Biochemist: A lysine on a helix near the start of our target offers a binder a positive charge to pair with. The target is HipB, a type II antitoxin from Gammaproteobacteria, and the binder is a nanobody, numbered sequentially rather than by an antibody scheme.

Target: MIYSPKQLANQLLLIRTKNNWTQQDIAAKAGVKQATISNFENDPERCQLQTVFKIMQALQVHMQVSDTALNTMSDEDSW

Starting nanobody: QVQLVESGGGLVQPGGSLRLSCAASGFTISNYIINWYRQVPGQGLEWVTSIYTDGDADYADSVKGRFTVSRDNPKSTVSLQMNSLKPEDTGVYYCMALSAGNKAADHWGQGTQVTVSS

Predicted complex (target, then binder):
């Protein structure tokens, strides 16, 4: 379960690391500068949401949104 | 040489407490996020907690309120205080240091066993 921008950035950084992708690789896929990736990874609270979605798409991940009151089971680990 | 070493594991009764330590050598942790994972027998690696470079922390729902992580950057150590331990907390606990950069750096410890059993 992801509850904060820092938690999201930490998880996305781990994904980038596991895939051996550089910041430059992700920046090229996302259509942003490498500094944008660096700023997101180091200070995600100040990153624009549109930029976050570009980074997620470049990392080949998707966001799912669920309502806790209507969802009695998570399909994902909080990992 | 870069190294992370966990310590403080052991056998404890349900409801007991343990304090794990993660000591870094060959690098400073000030620019690293420190993550704790646990390996439960027969299951994959489970995220437990992360402590960020500014000292803020996040916890898995299963440990929130029972576990507290802290860091001591001058000593290059991180501590995980585990209270109200349950049998389901049994596993091998690993610390992992992660830093951003064009090529990210990750460093893993060898793990310390925690067993919660009556």
């Amino acid at each position: 379960m992801i509850y904060s921008p820092k938690q999201l950035a930490n998880q996305l950084l781990l994904i980038r690391t596991k895939n051996n992708w550089t910041q430059q690789d992700i920046a090229a896929k996302a259509g942003v500068k490498q500094a944008t990736i660096s700023n997101f990874e180091n200070d995600p609270e100040r990153c624009q949401l549109q930029t976050v979605f570009k980074i997620m798409q470049a990392l080949q991940v998707h966001m799912q949104v669920s309502d806790t009151a209507l969802n009695t089971m998570s399909d994902e680990d909080s990992w | 040489q870069v190294q992370l070493v966990e310590s403080g594991g052991g056998l404890v009764q349900p409801g007991g407490s343990l304090r794990l330590s993660c000591a870094a050598s060959g690098f400073t942790i000030s620019n690293y996020i420190i993550n704790w994972y646990r390996q439960v027998p027969g299951q994959g690696l489970e995220w437990v907690t992360s402590i960020y470079t500014d000292g803020d922390a996040d916890y898995a729902d299963s440990v929130k309120g029972r576990f507290t992580v802290s860091r001591d950057n001058p000593k290059s150590t991180v501590s995980l205080q585990m209270n109200s331990l349950k049998p389901e907390d049994t596993g091998v606990y690993y610390c992992m240091a992660l830093s951003a950069g064009n090529k990210a750096a990750d460093h893993w410890g060898q793990g310390t066993q925690v067993t919660v059993s009556s």

How do they meet?

Structural biologist: All structures and outcomes here are computed, with no experiment behind them. The lysine, K6, forms salt bridges with D54 and D56 of the binder's CDR2. Binder residues N35 and S50 hydrogen-bond to the target's N10, while CDR3 covers the target's L13, L14 and T17 and reaches the stretch around Q23.

Biochemist: What happens with Y52E in CDR2 plus A100I and D106L in CDR3?

Structural biologist: Predicted affinity is lower. The mutant has no reliable placement, so its contacts are unknown. Originally Y52 lies against the target's K6 and hydrogen-bonds to the Q7 backbone, A100 grazes L13, E41 and N42, and D106 rests on T17. Losing the aromatic ring may hurt, but the swaps can't be separated.

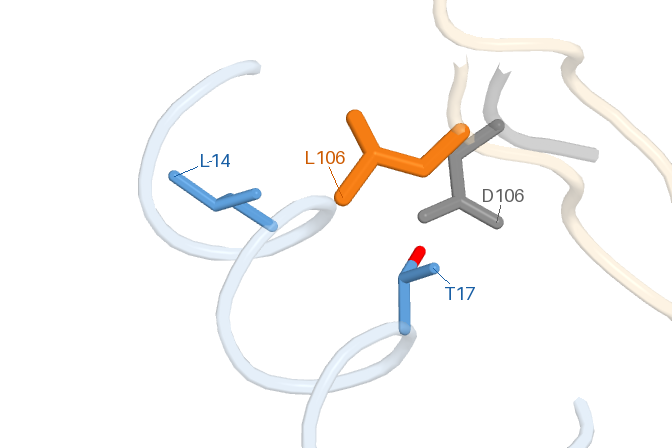
D106L near the target's L14 and T17, with the old side chain gray, the new one orange and target residues blue. Dashes in these pictures mark polar contacts in a single prediction; the description keeps to bonds found in a majority of the models.

Biochemist: And D56N with N102G?

Structural biologist: Computed binding goes down sharply, and no dependable pose emerges. D56N removes a charge paired with the target's K6. Glycine removes the CDR3 side chain that hydrogen-bonds to the target's Q34 and the backbone of Q23 and Q24. Either loss could matter.

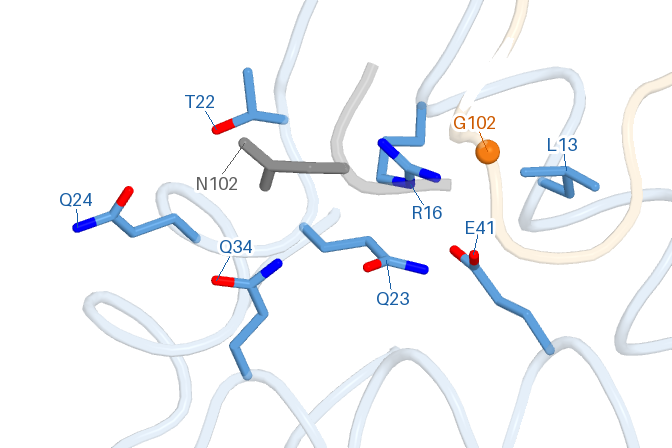
N102G, laid onto the earlier design's pose, with target residues including Q23, Q24 and Q34.

Biochemist: How about Y52W, D56L and D106G?

Structural biologist: This is a much poorer predicted binder, with an uncertain position on the target. Tryptophan enlarges the ring beside the target's K6, leucine cannot make a salt bridge, and glycine leaves no side chain to lean on T17. The blame can't be assigned.

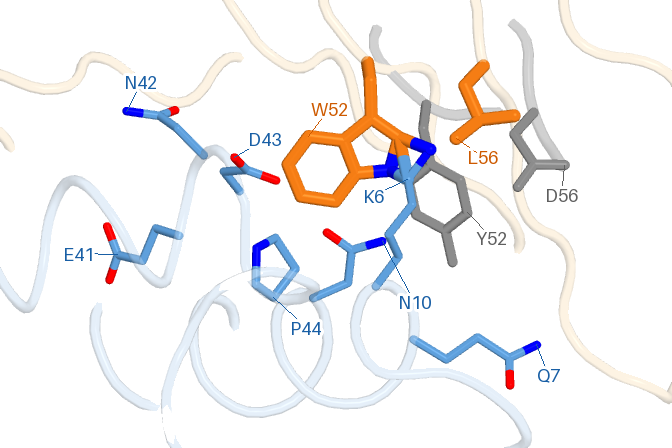
Y52W and D56L near the target's K6, Q7 and N10.

Biochemist: What do S99T and K103R do in CDR3?

Structural biologist: Predicted binding is improved, making this the best design so far. Position 99 only brushes the target's L13 either way. Arginine settles against the target's T22, which lysine hardly reached. Its broad guanidinium group may explain the gain, though both swaps come together.

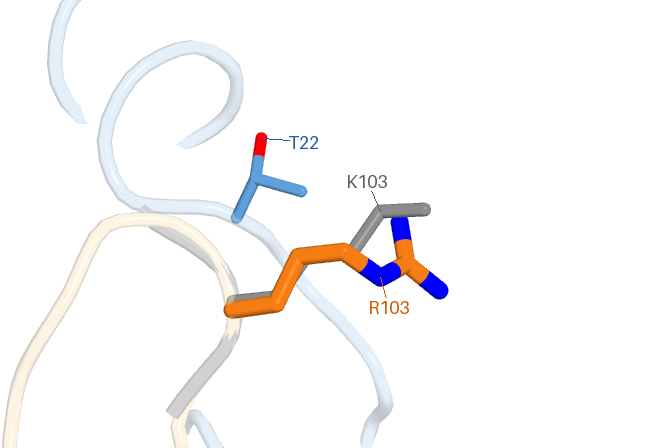
K103R beside the target's T22.

Biochemist: Building on that, T53R in CDR2?

Structural biologist: Predicted affinity is much lower. Threonine has no lasting contact with the target, and the arginine mutant can't be placed with confidence, so the contacts don't explain the drop.

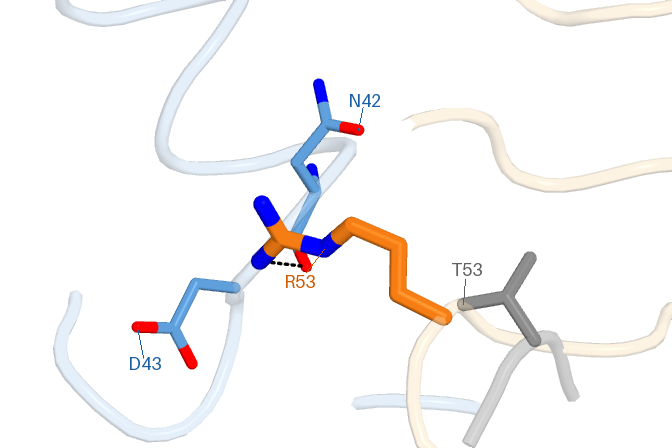
T53R near the target's N42 and D43.

Biochemist: Take I33F, D58N and A104P, one in each CDR.

Structural biologist: The combination is computed to be strongly unfavorable, without a trustworthy pose. Beforehand, I33 sits against the target's N10, D58 hydrogen-bonds to S4, and A104 touches T17. Added bulk, lost charge and a constrained backbone are all possible causes.

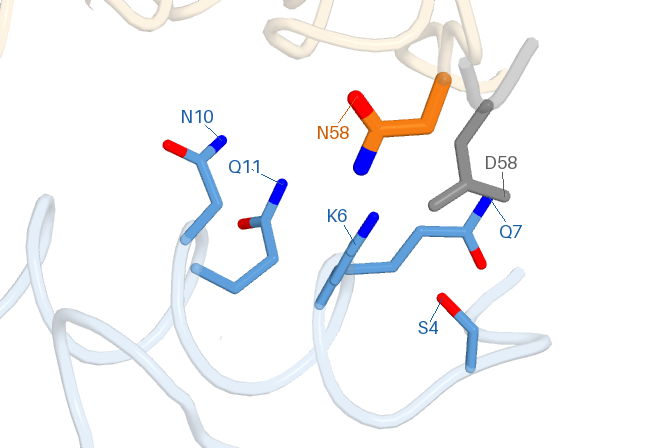
D58N near the target's S4, K6 and Q7.

Biochemist: And D58N by itself?

Structural biologist: Predicted binding is reduced. The hydrogen bond to the target's S4 goes, and asparagine only skims K6, Q7 and N10. The nanobody shifts: I33 moves from the target's N10 to N42, framework residues Y37 and L45 meet the target's L14, and N35 and Y52 lose their hydrogen bonds. The aspartate's charge seems to help hold the binder in register.

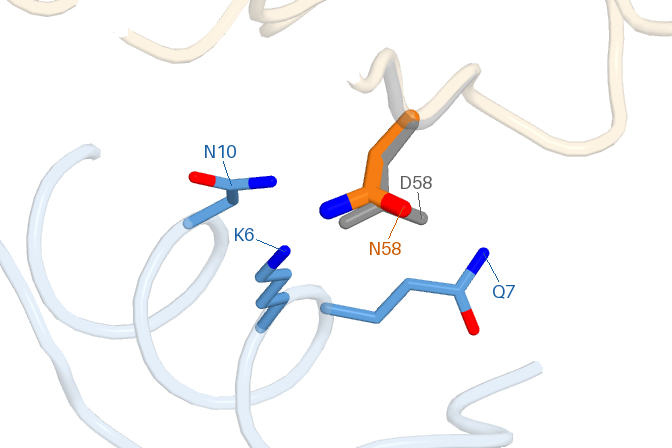
D58N with the target's K6, Q7 and N10, the old binder laid onto the new pose.

Biochemist: What about A100P, A105S and D106Y in CDR3?

Structural biologist: Computed binding goes up, and all three join the best design so far. A100 touches the target's L13 and E41; proline keeps those and adds N42. Its ring may both fill space and stiffen the loop. Tyrosine rests on the target's T17 as aspartate did, while serine loses alanine's faint contact there. This mutant alone can't divide the credit.

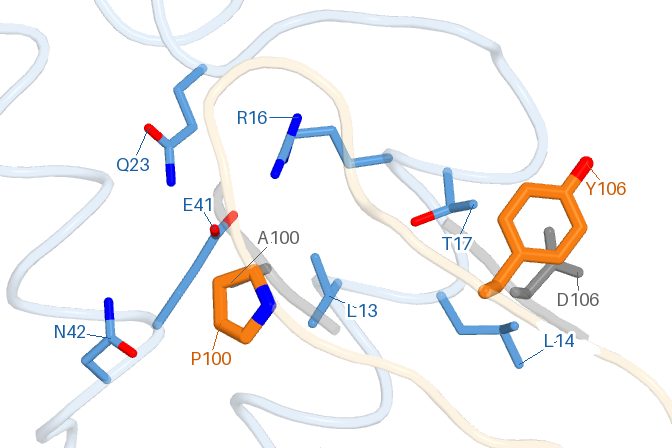
A100P and D106Y with target residues including L13, T17, E41 and N42.

Biochemist: How does T53R fare on this background?

Structural biologist: It is a better predicted binder and becomes the best design so far. Arginine hydrogen-bonds to the target's N42, where threonine made no steady contact. The same swap was strongly unfavorable in the earlier prediction, so perhaps the altered CDR3 steadies a pose in which the long side chain finds a partner.

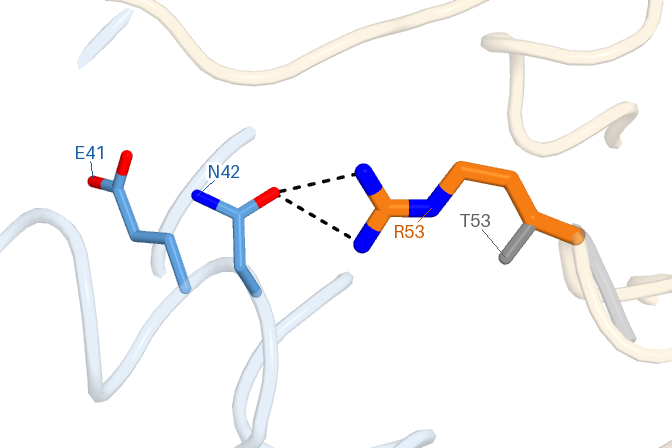
T53R with the target's E41 and N42.

Biochemist: Now N102T, A104V and Y106L?

Structural biologist: Predicted binding is greatly reduced. Threonine keeps main-chain bonds to the target's R16 and Q23, but lacks asparagine's side-chain bonds to Q23, Q24 and Q34. Valine still meets the target's T17, leucine scarcely reaches L14 or T17, and the binder's P100 loses N42. The missing amide is a plausible cause, though not an isolated one.

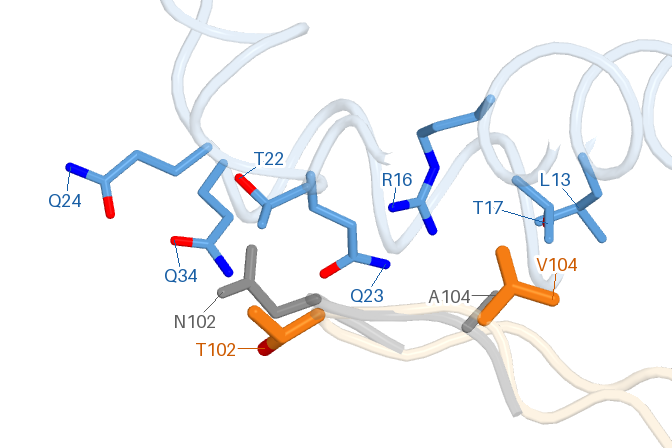
N102T and A104V with target residues including T17, Q23, Q24 and Q34.

Biochemist: What does the reversal P100A do?

Structural biologist: Computed binding falls steeply. Alanine keeps the target's E41 but lets go of L13 and N42. This single swap shows that proline matters in this design, probably because its ring spans those residues and restrains CDR3.

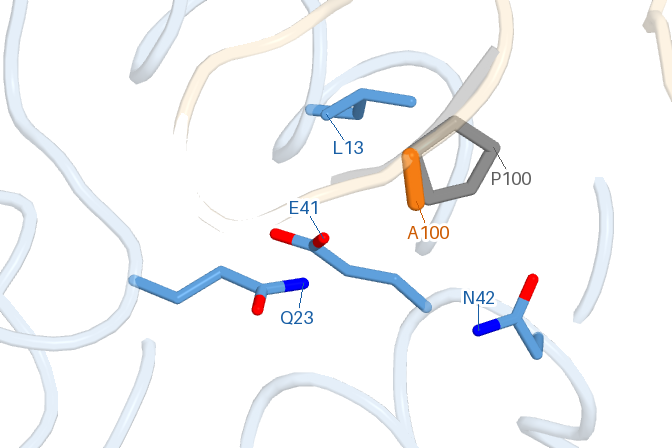
P100A with the target's L13, Q23, E41 and N42.

Biochemist: And I29L in CDR1?

Structural biologist: Predicted binding is essentially unchanged, and I29 stays. Neither side chain makes steady contact with the target, which fits a neutral exchange of similar hydrophobic residues.

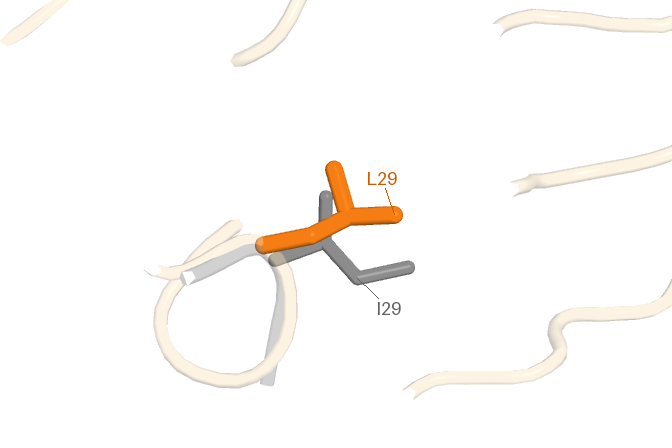
I29L, with no target residue close enough to be drawn.

Biochemist: What comes of L98F in CDR3?

Structural biologist: It is computed to be highly unfavorable. Phenylalanine keeps leucine's contacts with the target's L13 and L14 and adds T17, but the binder's M96 comes away from L14. The patch suits hydrophobic groups, yet the larger ring may crowd its neighbor out.

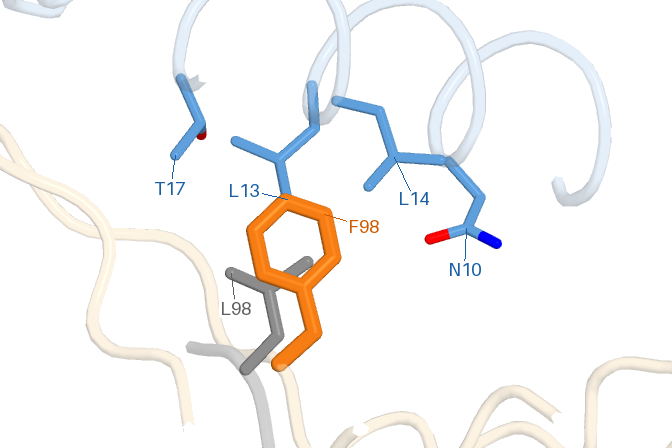
L98F with the target's N10, L13, L14 and T17.

Biochemist: How about the charge reversal R103E?

Structural biologist: Predicted affinity is lower. Glutamate makes only glancing contact with the target's T22, and the binder's L98 picking up T17 doesn't compensate. Lysine also hardly reached T22, so arginine's length and shape may count for more than charge alone.

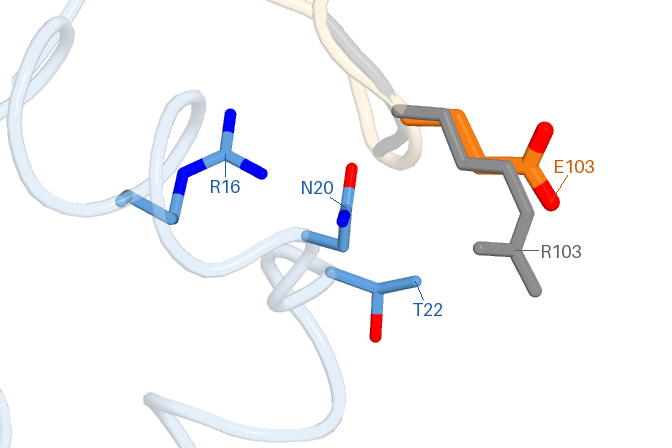
R103E with the target's R16, N20 and T22.

Biochemist: And R53T together with N102Q?

Structural biologist: That makes a far poorer predicted binder. Threonine gives up the hydrogen bond to the target's N42, undoing an earlier gain. Glutamine preserves nearly all of asparagine's contacts, apart from a main-chain bond to the target's Q23. Its extra length might strain the loop, but the contacts don't fully explain so large a fall.

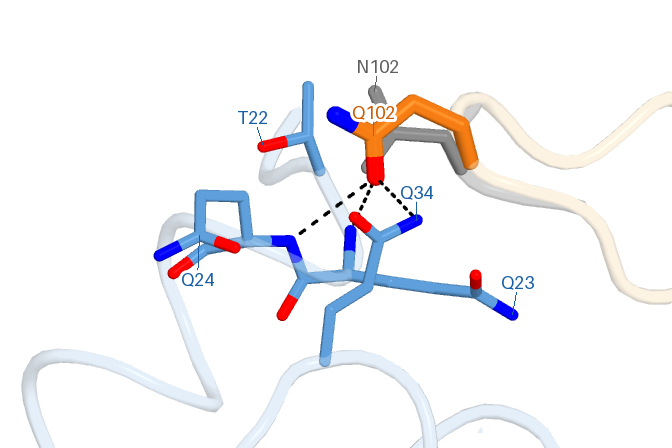
N102Q with the target's T22, Q23, Q24 and Q34.

Biochemist: What of P100A with N102D?

Structural biologist: Computed binding goes down a long way. Alanine again loses the target's L13 and N42. Aspartate retains only a main-chain bond to the target's Q23, plausibly because it can't donate hydrogen bonds as the amide does. Since P100A alone is so costly, aspartate's share is unclear.

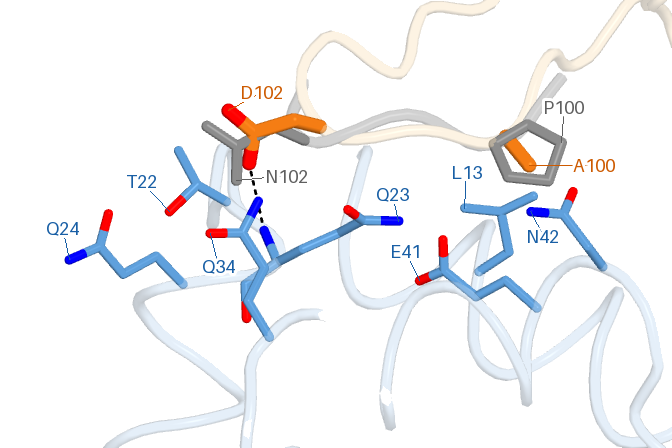
N102D and P100A with target residues including Q23, Q34, E41 and N42.

Biochemist: How do R53K and D56F fare in CDR2?

Structural biologist: Predicted affinity is far lower. Lysine stays positive but only grazes the target's N42, without arginine's hydrogen bond. Phenylalanine trades the salt bridge with the target's K6 for a faint touch on S4. Both polar losses may contribute.

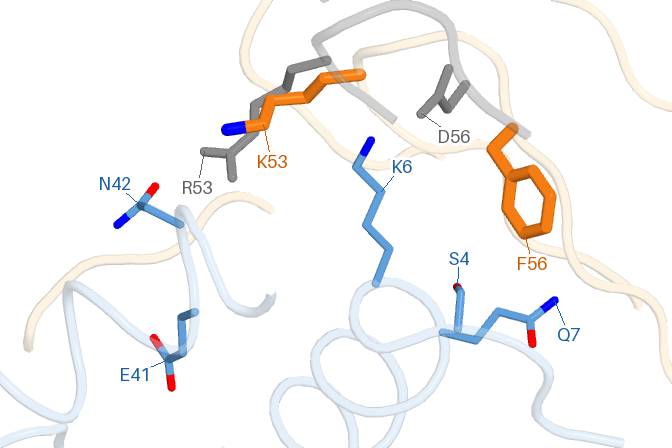
R53K and D56F with target residues including S4, K6 and N42.

Biochemist: And D58R?

Structural biologist: Predicted binding is severely reduced, and the pose becomes uncertain. Aspartate hydrogen-bonds to the target's S4 and lies against Q7. Arginine would put a bulky positive group near the target's K6. Together with D58N, this suggests a need for a small acidic side chain.

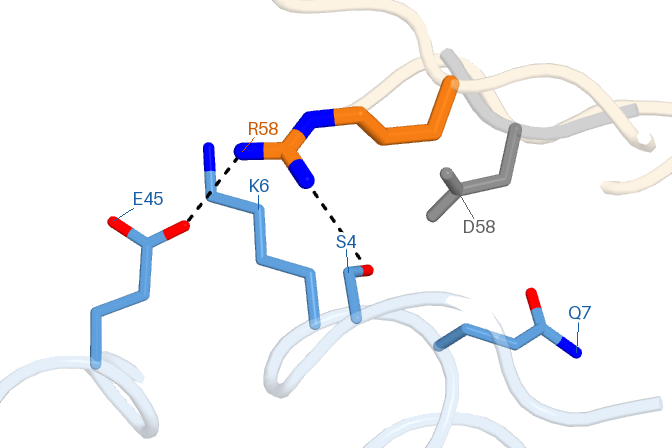
D58R near the target's S4, K6, Q7 and E45.

Biochemist: Which design comes out best overall?

Structural biologist: The one carrying T53R, S99T, A100P, K103R, A105S and D106Y. It is a far better predicted binder than the start, although its modelled interface is only moderately confident.

Final nanobody: QVQLVESGGGLVQPGGSLRLSCAASGFTISNYIINWYRQVPGQGLEWVTSIYRDGDADYADSVKGRFTVSRDNPKSTVSLQMNSLKPEDTGVYYCMALTPGNRASYHWGQGTQVTVSS

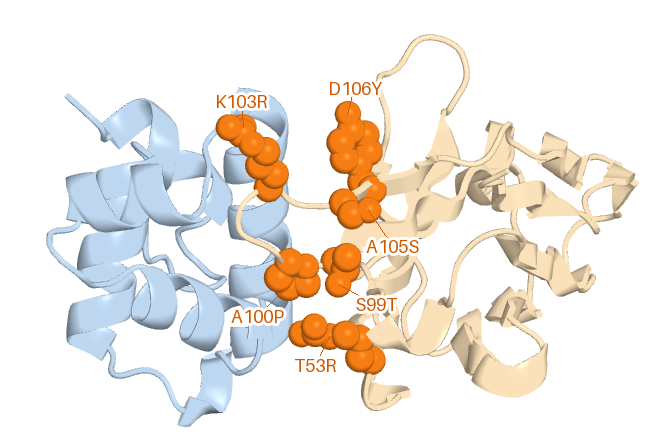
The final complex, with the target pale blue, the binder pale orange and side chains that differ from the start as orange spheres.

Biochemist: So what does this target want from a binder?

Structural biologist: Around the target's S4, K6 and Q7, the predictions favor aspartates at binder positions 54, 56 and 58, beside Y52. Only D58 is tested alone among these. I33, N35 and S50 hold the target's N10, and framework residues W47 and D61 meet its Q7 and Y3.

On the target's L13 and L14, they favor the flexible hydrophobic chains of M96 and L98, with the binder's P100 spanning L13, E41 and N42. Arginine at 53 reaches the target's N42, but helps only with the revised CDR3. Arginine at 103 suits the target's T22, while A104 and Y106 cover T17. The binder's G101 and N102 hydrogen-bond to the target's R16 and Q23, with the asparagine also reaching Q24 and Q34. Every mutant replacing N102 fares much worse, though always with other swaps.

The predictions argue against neutralizing or reversing the charge at 58, a bulky ring at 98, trimming proline 100 to alanine, and an acid at 103.